Substitutions in a nanobody designed against a molybdopterin synthase sulfur carrier subunit

The target is the molybdopterin synthase sulfur carrier subunit from Nitrososphaerota.

Target sequence: MNQIKFFGNICNHNDKNNFSVDLANLSINQMLEILNTEYNVEQSILDKNNILIAINNVEISVLNNHDTIINSGDEISIISISHGG

Starting nanobody, numbered sequentially rather than by an antibody scheme: QVQLQESGGGLVQPGGSLRLSCAASGSTSSFYVMGWYRQVPGKERELVATITLGDSTYFADSARGRFTISRGNAKNTVYLQMNNLKPEDTAVYYCWSKSSLPRSGDTWGQGTQVTVSS

This is the structural model for those sequences.
């Protein structure tokens, strides 16, 4: 099982900021698709320009980016970022 | 209980192609992810390729550019097209799936042998 946590300034995101799902052996890209299609997380929230993603507090840019494979027990943090413009 | 059955393995010369098939049967008619692992004797199973219901794919570096993965129309079949095969691709190939959200146990096939040799 994996824990998904949402953080940051997400104006329309009050219902679920934390839930469990089995994503072991899936990529981050595949996770984002499942969040959109199966858990109804809006595509605009998951836009790569609007979020940072970390696995066990390690940002995926230090790993394999969106091809990073999720392991069982991994905690995934999705952090909304504000743009200055 | 879900059961996975692989087919299409065999002996092929270097540079050749094979298409593996995996058919699922049992109480579940769809899977949110299906895919393929392989195991070389003396090594651990390694992920080769996966595909989601939404057709998002992943390929290991060793497979990228040479293999493609697809699902059948009936959502209970996955195919692995393997092109430009190399001796290093010799392994037992296992079908793998996850069928239930949010909790899923992994389901494995019995494996099909792929041998790439002249």

All structures, and all gains or losses in binding, are computed rather than measured.

(1) Y58F+L101I alters the binder's Y58 in CDR2, which rests on target S27, D67 and I69, and L101 in CDR3, which meets target E38. The variant comes out far behind the starting design in the prediction. F58 loses target S27, I101 has no stable partner, and binder P102 gives up its packing on target V21 and its backbone hydrogen bond to target D22. Although binder K98 gains a hydrogen bond to the target A24 backbone, a loosened CDR3 may explain the loss.

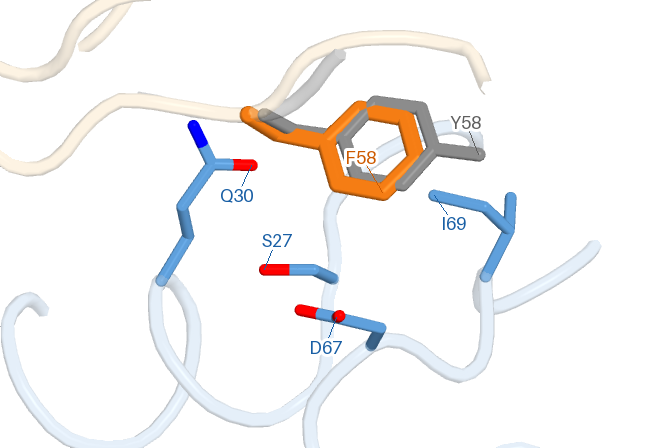
Y58F beside target S27, Q30, D67 and I69, with the old side chain in gray, the new one in orange and target residues in blue. These views use one predicted model apiece and draw its polar contacts as dashes; the text goes by what most predictions agree on, which may be fewer bonds.

(2) V33A+T52H changes V33 in CDR1, which lies against target L26, and T52 in CDR2, which touches target Q30 and hydrogen-bonds to target E33. The prediction puts this pair far behind the start. No reliable binding arrangement emerges, so it is only an inference that alanine covers too little of the leucine or that histidine crowds the target helix.

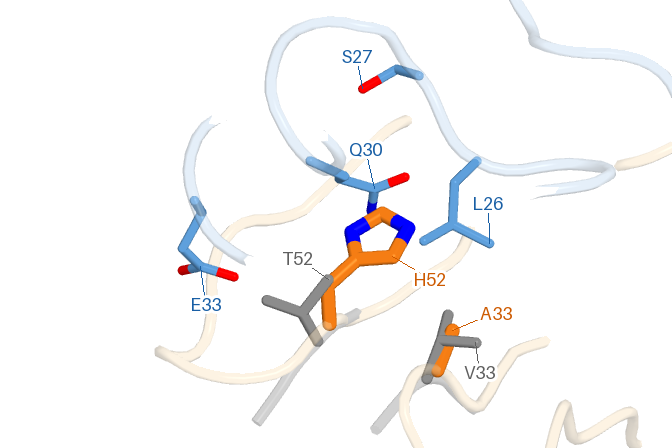
V33A+T52H superimposed on the earlier pose, with target L26, S27, Q30 and E33.

(3) V33P+R103V replaces the same valine on target L26, along with R103 in CDR3, which touches target M1. This variant also falls far behind the start. P33 still meets target L26, but V103 makes no lasting contact. Binder W96, K98 and S104 gain contacts, while Y32 loses its hydrogen bond to the target D22 backbone and L101 leaves target E38. Proline, which restricts the backbone, may disturb the neighboring tyrosine.

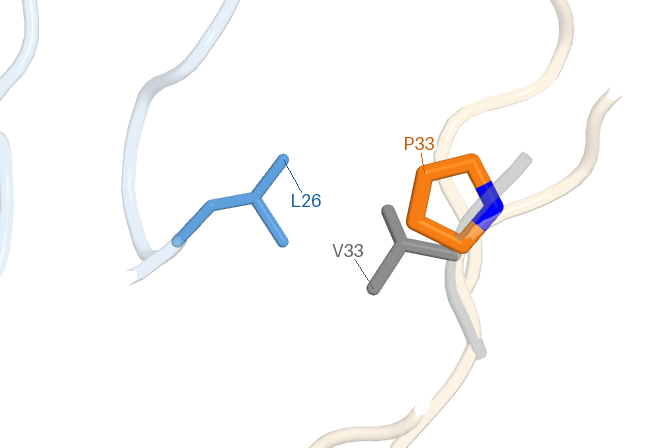
V33P next to target L26.

(4) Y32R+T52S+S56T+K98H spans all three CDRs. Y32 hydrogen-bonds to the target D22 backbone and touches target I34, while T52 and S56 engage target Q30 and E33. K98 lies on target D22, A24 and L26, forming a salt bridge with the aspartate. The variant comes out ahead in the prediction and becomes the best design so far. R32 keeps the tyrosine's contacts and adds a salt bridge to target E38. S52 and T56 both hydrogen-bond to target E33, T56 packs against target N29 and Q30, and H98 trades the lysine's salt bridge for a hydrogen bond to the target D22 backbone. A better match to the acidic helix plausibly outweighs contacts lost by binder L101 and P102, though no single substitution can be credited.

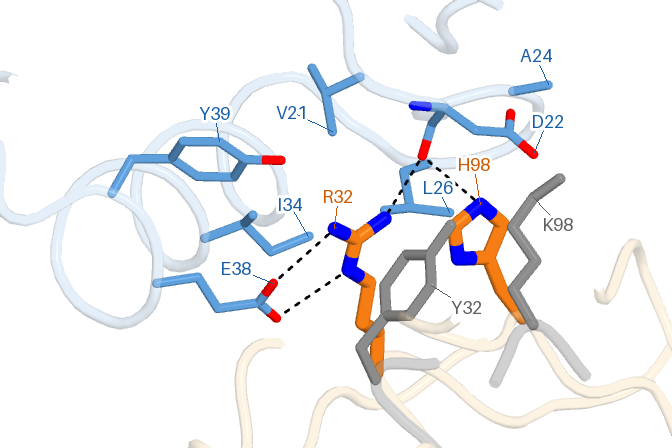
Y32R+K98H with target V21, D22, A24, L26, I34, E38 and Y39.

(5) G54R+S99E changes G54 in CDR2, whose backbone hydrogen-bonds to target E33, and S99 in CDR3, which has no regular target partner. The pair moves ahead of the best design so far, and both substitutions are carried forward. R54 lies along target E33 and T37, while E99 stays unengaged. In CDR1, S30 gains a hydrogen bond to target E38 and F31 reaches target L26 and E33, as R32 loses packing and its bond to target D22. A long, positive side chain beside the acidic helix is a likely contributor.

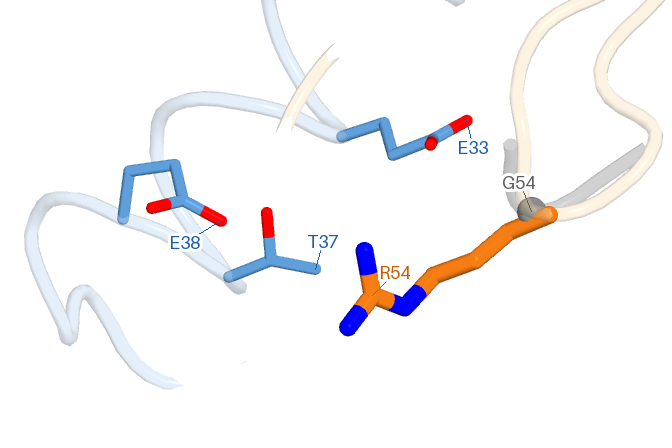
G54R with target E33, T37 and E38.

(6) L53F+L101F puts aromatic rings at L53 in CDR2, which grazes target E33, and L101, which now contacts target I34, E38 and Y39. In the prediction it trails the best design so far by a wide margin. F53 reaches target T37, but F101 loses target I34. Binder S30 and F31 shed their recently gained contacts, although R32 gains a salt bridge to target E38. The larger rings may displace CDR1 from the helix.

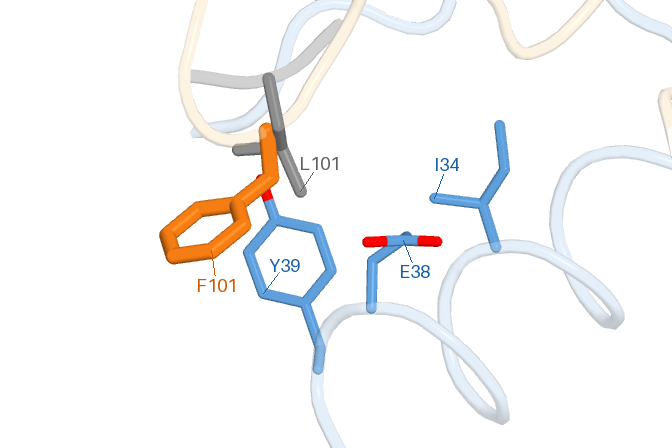
L101F with target I34, E38 and Y39.

(7) T50S+Y58F trims two CDR2 residues: T50, which hydrogen-bonds to target Q30, and Y58, on target S27, D67 and I69. The variant comes out about level with the best design so far and is not adopted. All these contacts persist, suggesting that the threonine methyl and tyrosine hydroxyl contribute little. This also points toward L101I as the problem in variant 1, though the background differs.

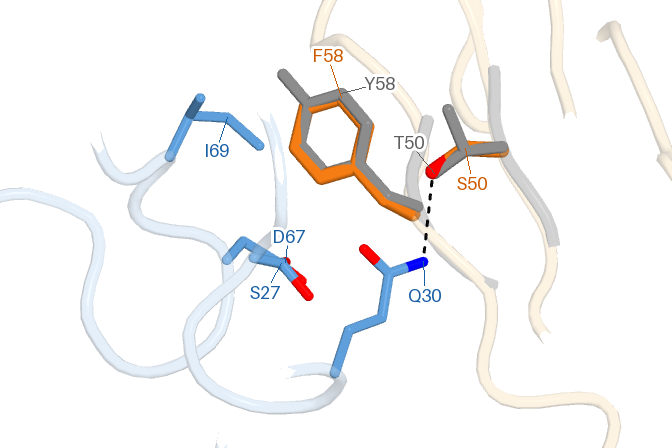
T50S+Y58F with target S27, Q30, D67 and I69.

(8) F31I+S100L replaces F31 in CDR1, which touches target L26, E33, I34 and E38, and S100 in CDR3, which hydrogen-bonds to the target D22 backbone. The prediction places it ahead, making it the best design so far. I31 has no steady contact, whereas L100 settles onto target V21 and I34. Binder R32 forms a salt bridge with target E38 and the R54 backbone bonds to target E33, while S30 and L101 lose helix contacts. Covering the nonpolar patch between the target's strand and helix may drive the gain, but the two substitutions are not tested separately.

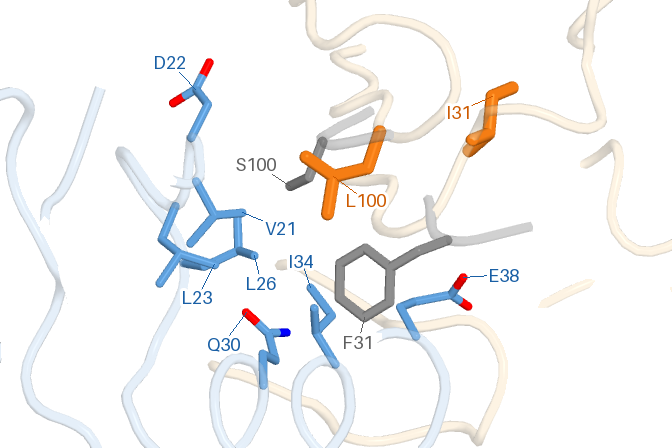
F31I+S100L with target V21, D22, L23, L26, Q30, I34 and E38.

(9) L53M+R54K+Y58F+S104L alters R54, on target E33 and T37, and Y58, on target S27, D67 and I69. The other two sites are peripheral, with L53 brushing target E33 and S104 in CDR3 brushing target M1 and D22. The variant comes out behind the best design so far. F58 keeps its partners and M53 and L104 remain marginal, but K54 loses target T37 and the backbone bond to target E33. These losses, with binder L100 slipping off target V21, probably account for the decline.

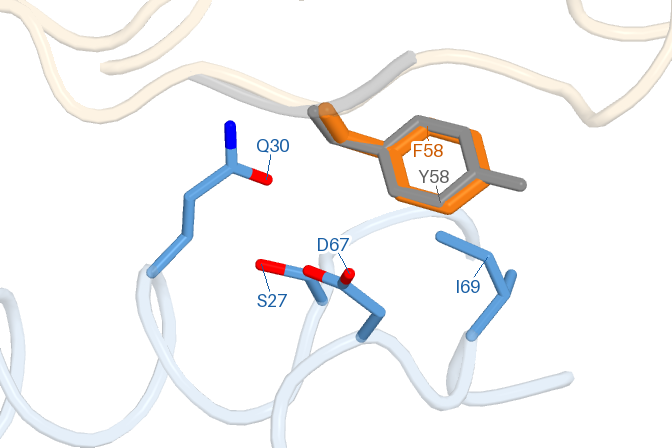
Y58F with target S27, Q30, D67 and I69.

(10) R54F+T56Y+Y58Q+L101I changes R54 and T56, which together contact target N29, Q30, E33 and T37. It also replaces Y58, on target S27, D67 and I69, and L101, now only skimming target E38 and Y39. Predicted binding drops far behind that of the best design so far, and the binder cannot be placed with confidence. Bulky rings may fit poorly where polar residues surrounded target E33, although any of the substitutions could contribute.

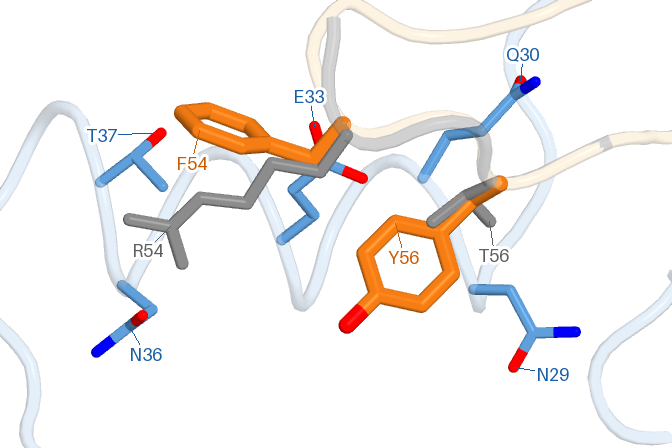
R54F+T56Y overlaid on the earlier pose, with target N29, Q30, E33, N36 and T37.

(11) V33I+Y58F+H98F+L100K pairs the same tyrosine site with three others. V33 lies on target L26 and Q30, and L100 on target V21 and I34. H98 touches target D22, L23 and L26 and hydrogen-bonds to the aspartate's backbone. The variant lands far behind the best design so far. Its modelled complex is too uncertain to read, but phenylalanine cannot make the histidine's side-chain hydrogen bond, and lysine would bring charge to a nonpolar patch.

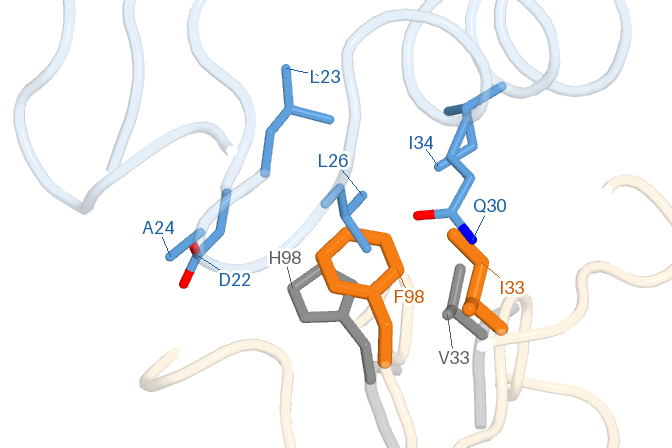
V33I+H98F with target D22, L23, A24, L26, Q30 and I34.

(12) S52D+Y58L replaces the serine that hydrogen-bonds to target E33 and the ring that covers target S27, D67 and I69. It comes out far behind the best design so far in the prediction, with no dependable pose. Aspartate would be expected to repel target E33, and leucine may be a poor substitute for a flat ring.

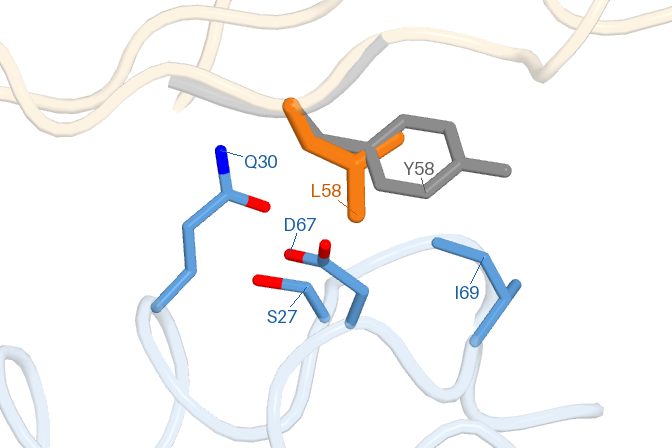
Y58L superimposed on the earlier pose, with target S27, Q30, D67 and I69.

(13) R32K+L53I exchanges R32, which packs and forms a salt bridge with target E38, and L53, in glancing contact with target E33. The prediction is essentially unchanged, and the best design so far stays in place. K32 reproduces both arginine interactions, while I53 remains peripheral. Either long, positive side chain appears to serve at position 32.

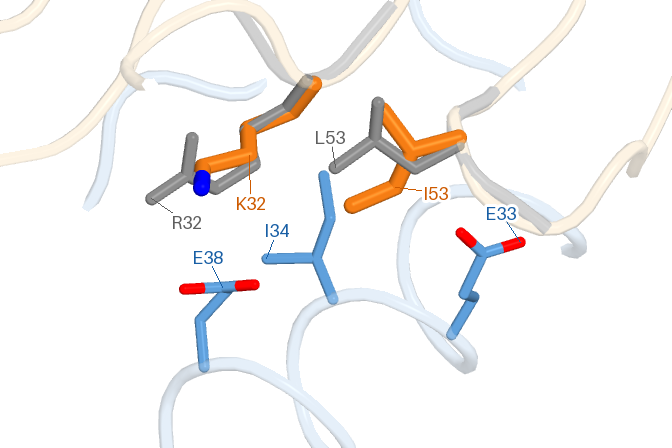
R32K+L53I with target E33, I34 and E38.

(14) L53S+Y58Q introduces polar side chains at L53, near target E33, and Y58, on target S27, D67 and I69. This pair finishes far behind the best design so far. S53 stays marginal, and Q58 keeps the tyrosine's partners while adding a hydrogen bond to the target D67 backbone. However, the binder framework loses the Y37 hydrogen bond to target N25, the L47 packing on target I69 and the R64 salt bridge to target D67. The ring may therefore help seat the adjacent framework.

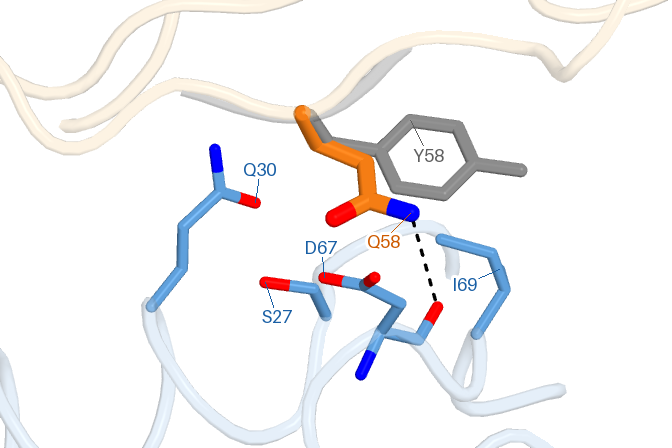
Y58Q with target S27, Q30, D67 and I69.

(15) R32I+R54S replaces the arginine paired with target E38 and the arginine lying along target E33 and T37. The prediction leaves it far behind the best design so far and yields no trustworthy complex. Removing both positive charges that face the helix glutamates is a plausible cause.

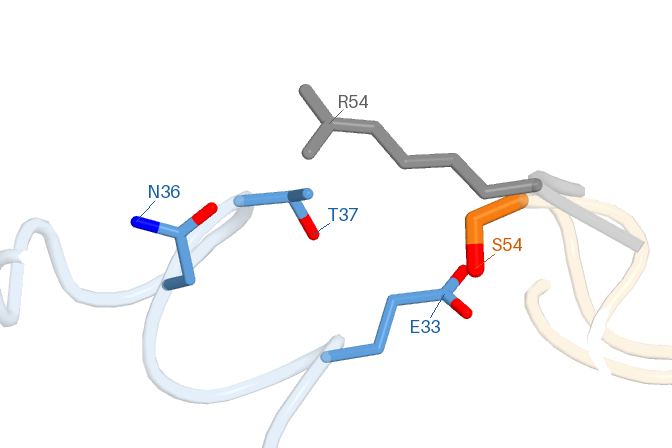
R54S overlaid on the earlier pose, with target E33, N36 and T37.

(16) R32N+L101M changes the salt-bridge partner of target E38 and the leucine that lightly touches target E38 and Y39. The variant falls behind the best design so far. N32 only grazes target I34 and E38, M101 hardly reaches target Y39, and binder L100 loses target V21. Asparagine is shorter than arginine and neutral, so the missing salt bridge is the likeliest explanation.

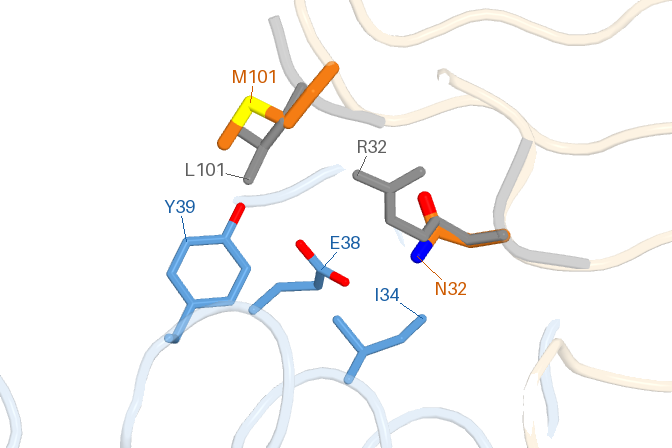
R32N+L101M with target I34, E38 and Y39.

(17) I51H+S104T alters two residues at the margin of the interface: I51 in CDR2, near target Q30, and S104, near target M1 and D22. In the prediction it comes out behind the best design so far. H51 remains marginal and T104 now packs against target D22, so the contacts do not explain the result.

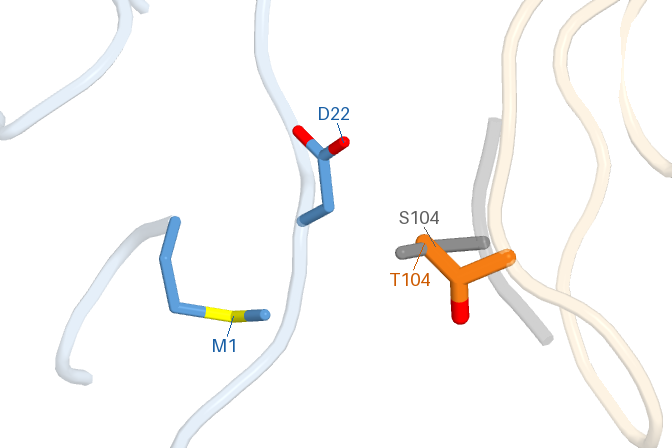
S104T with target M1 and D22.

The best design overall is variant 8, which carries F31I+Y32R+T52S+G54R+S56T+K98H+S99E+S100L. It comes out far ahead of the starting nanobody in the prediction, and its interface is modelled with confidence.

Final sequence: QVQLQESGGGLVQPGGSLRLSCAASGSTSSIRVMGWYRQVPGKERELVATISLRDTTYFADSARGRFTISRGNAKNTVYLQMNNLKPEDTAVYYCWSHELLPRSGDTWGQGTQVTVSS

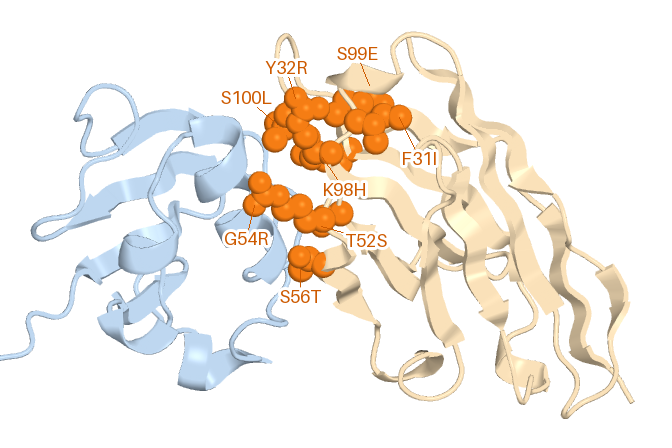
The final complex, with the target in pale blue, the binder in pale orange and side chains that differ from the start as orange spheres.

The predictions favor a binder that meets the target's acidic helix with positive charge and compact hydrogen-bonding groups. This means arginine or lysine at binder position 32 for target E38, and arginine at 54 along target E33 and T37. Small hydroxyl-bearing residues at binder positions 50, 52 and 56 supply hydrogen bonds to target Q30 and E33.

Beside the helix, the favored binder covers nonpolar surface, with L100 on target V21 and I34, and V33 and W96 on target L26. Binder H98 combines packing with a hydrogen bond to the target D22 backbone. Position 58 appears to need an aromatic ring, tyrosine or phenylalanine, over target S27, D67 and I69, supported by the framework contacts of binder Y37, L47 and R64.

The predictions disfavor variants that remove the positive charge at binder position 32 or 54, put an acidic or bulky residue at 52, lose the ring at 58 or replace V33. The variant carrying H98F and L100K also fares poorly, and even lightly engaged positions cannot be assumed free to change. Because every variant combines substitutions, these preferences for individual positions remain inferences.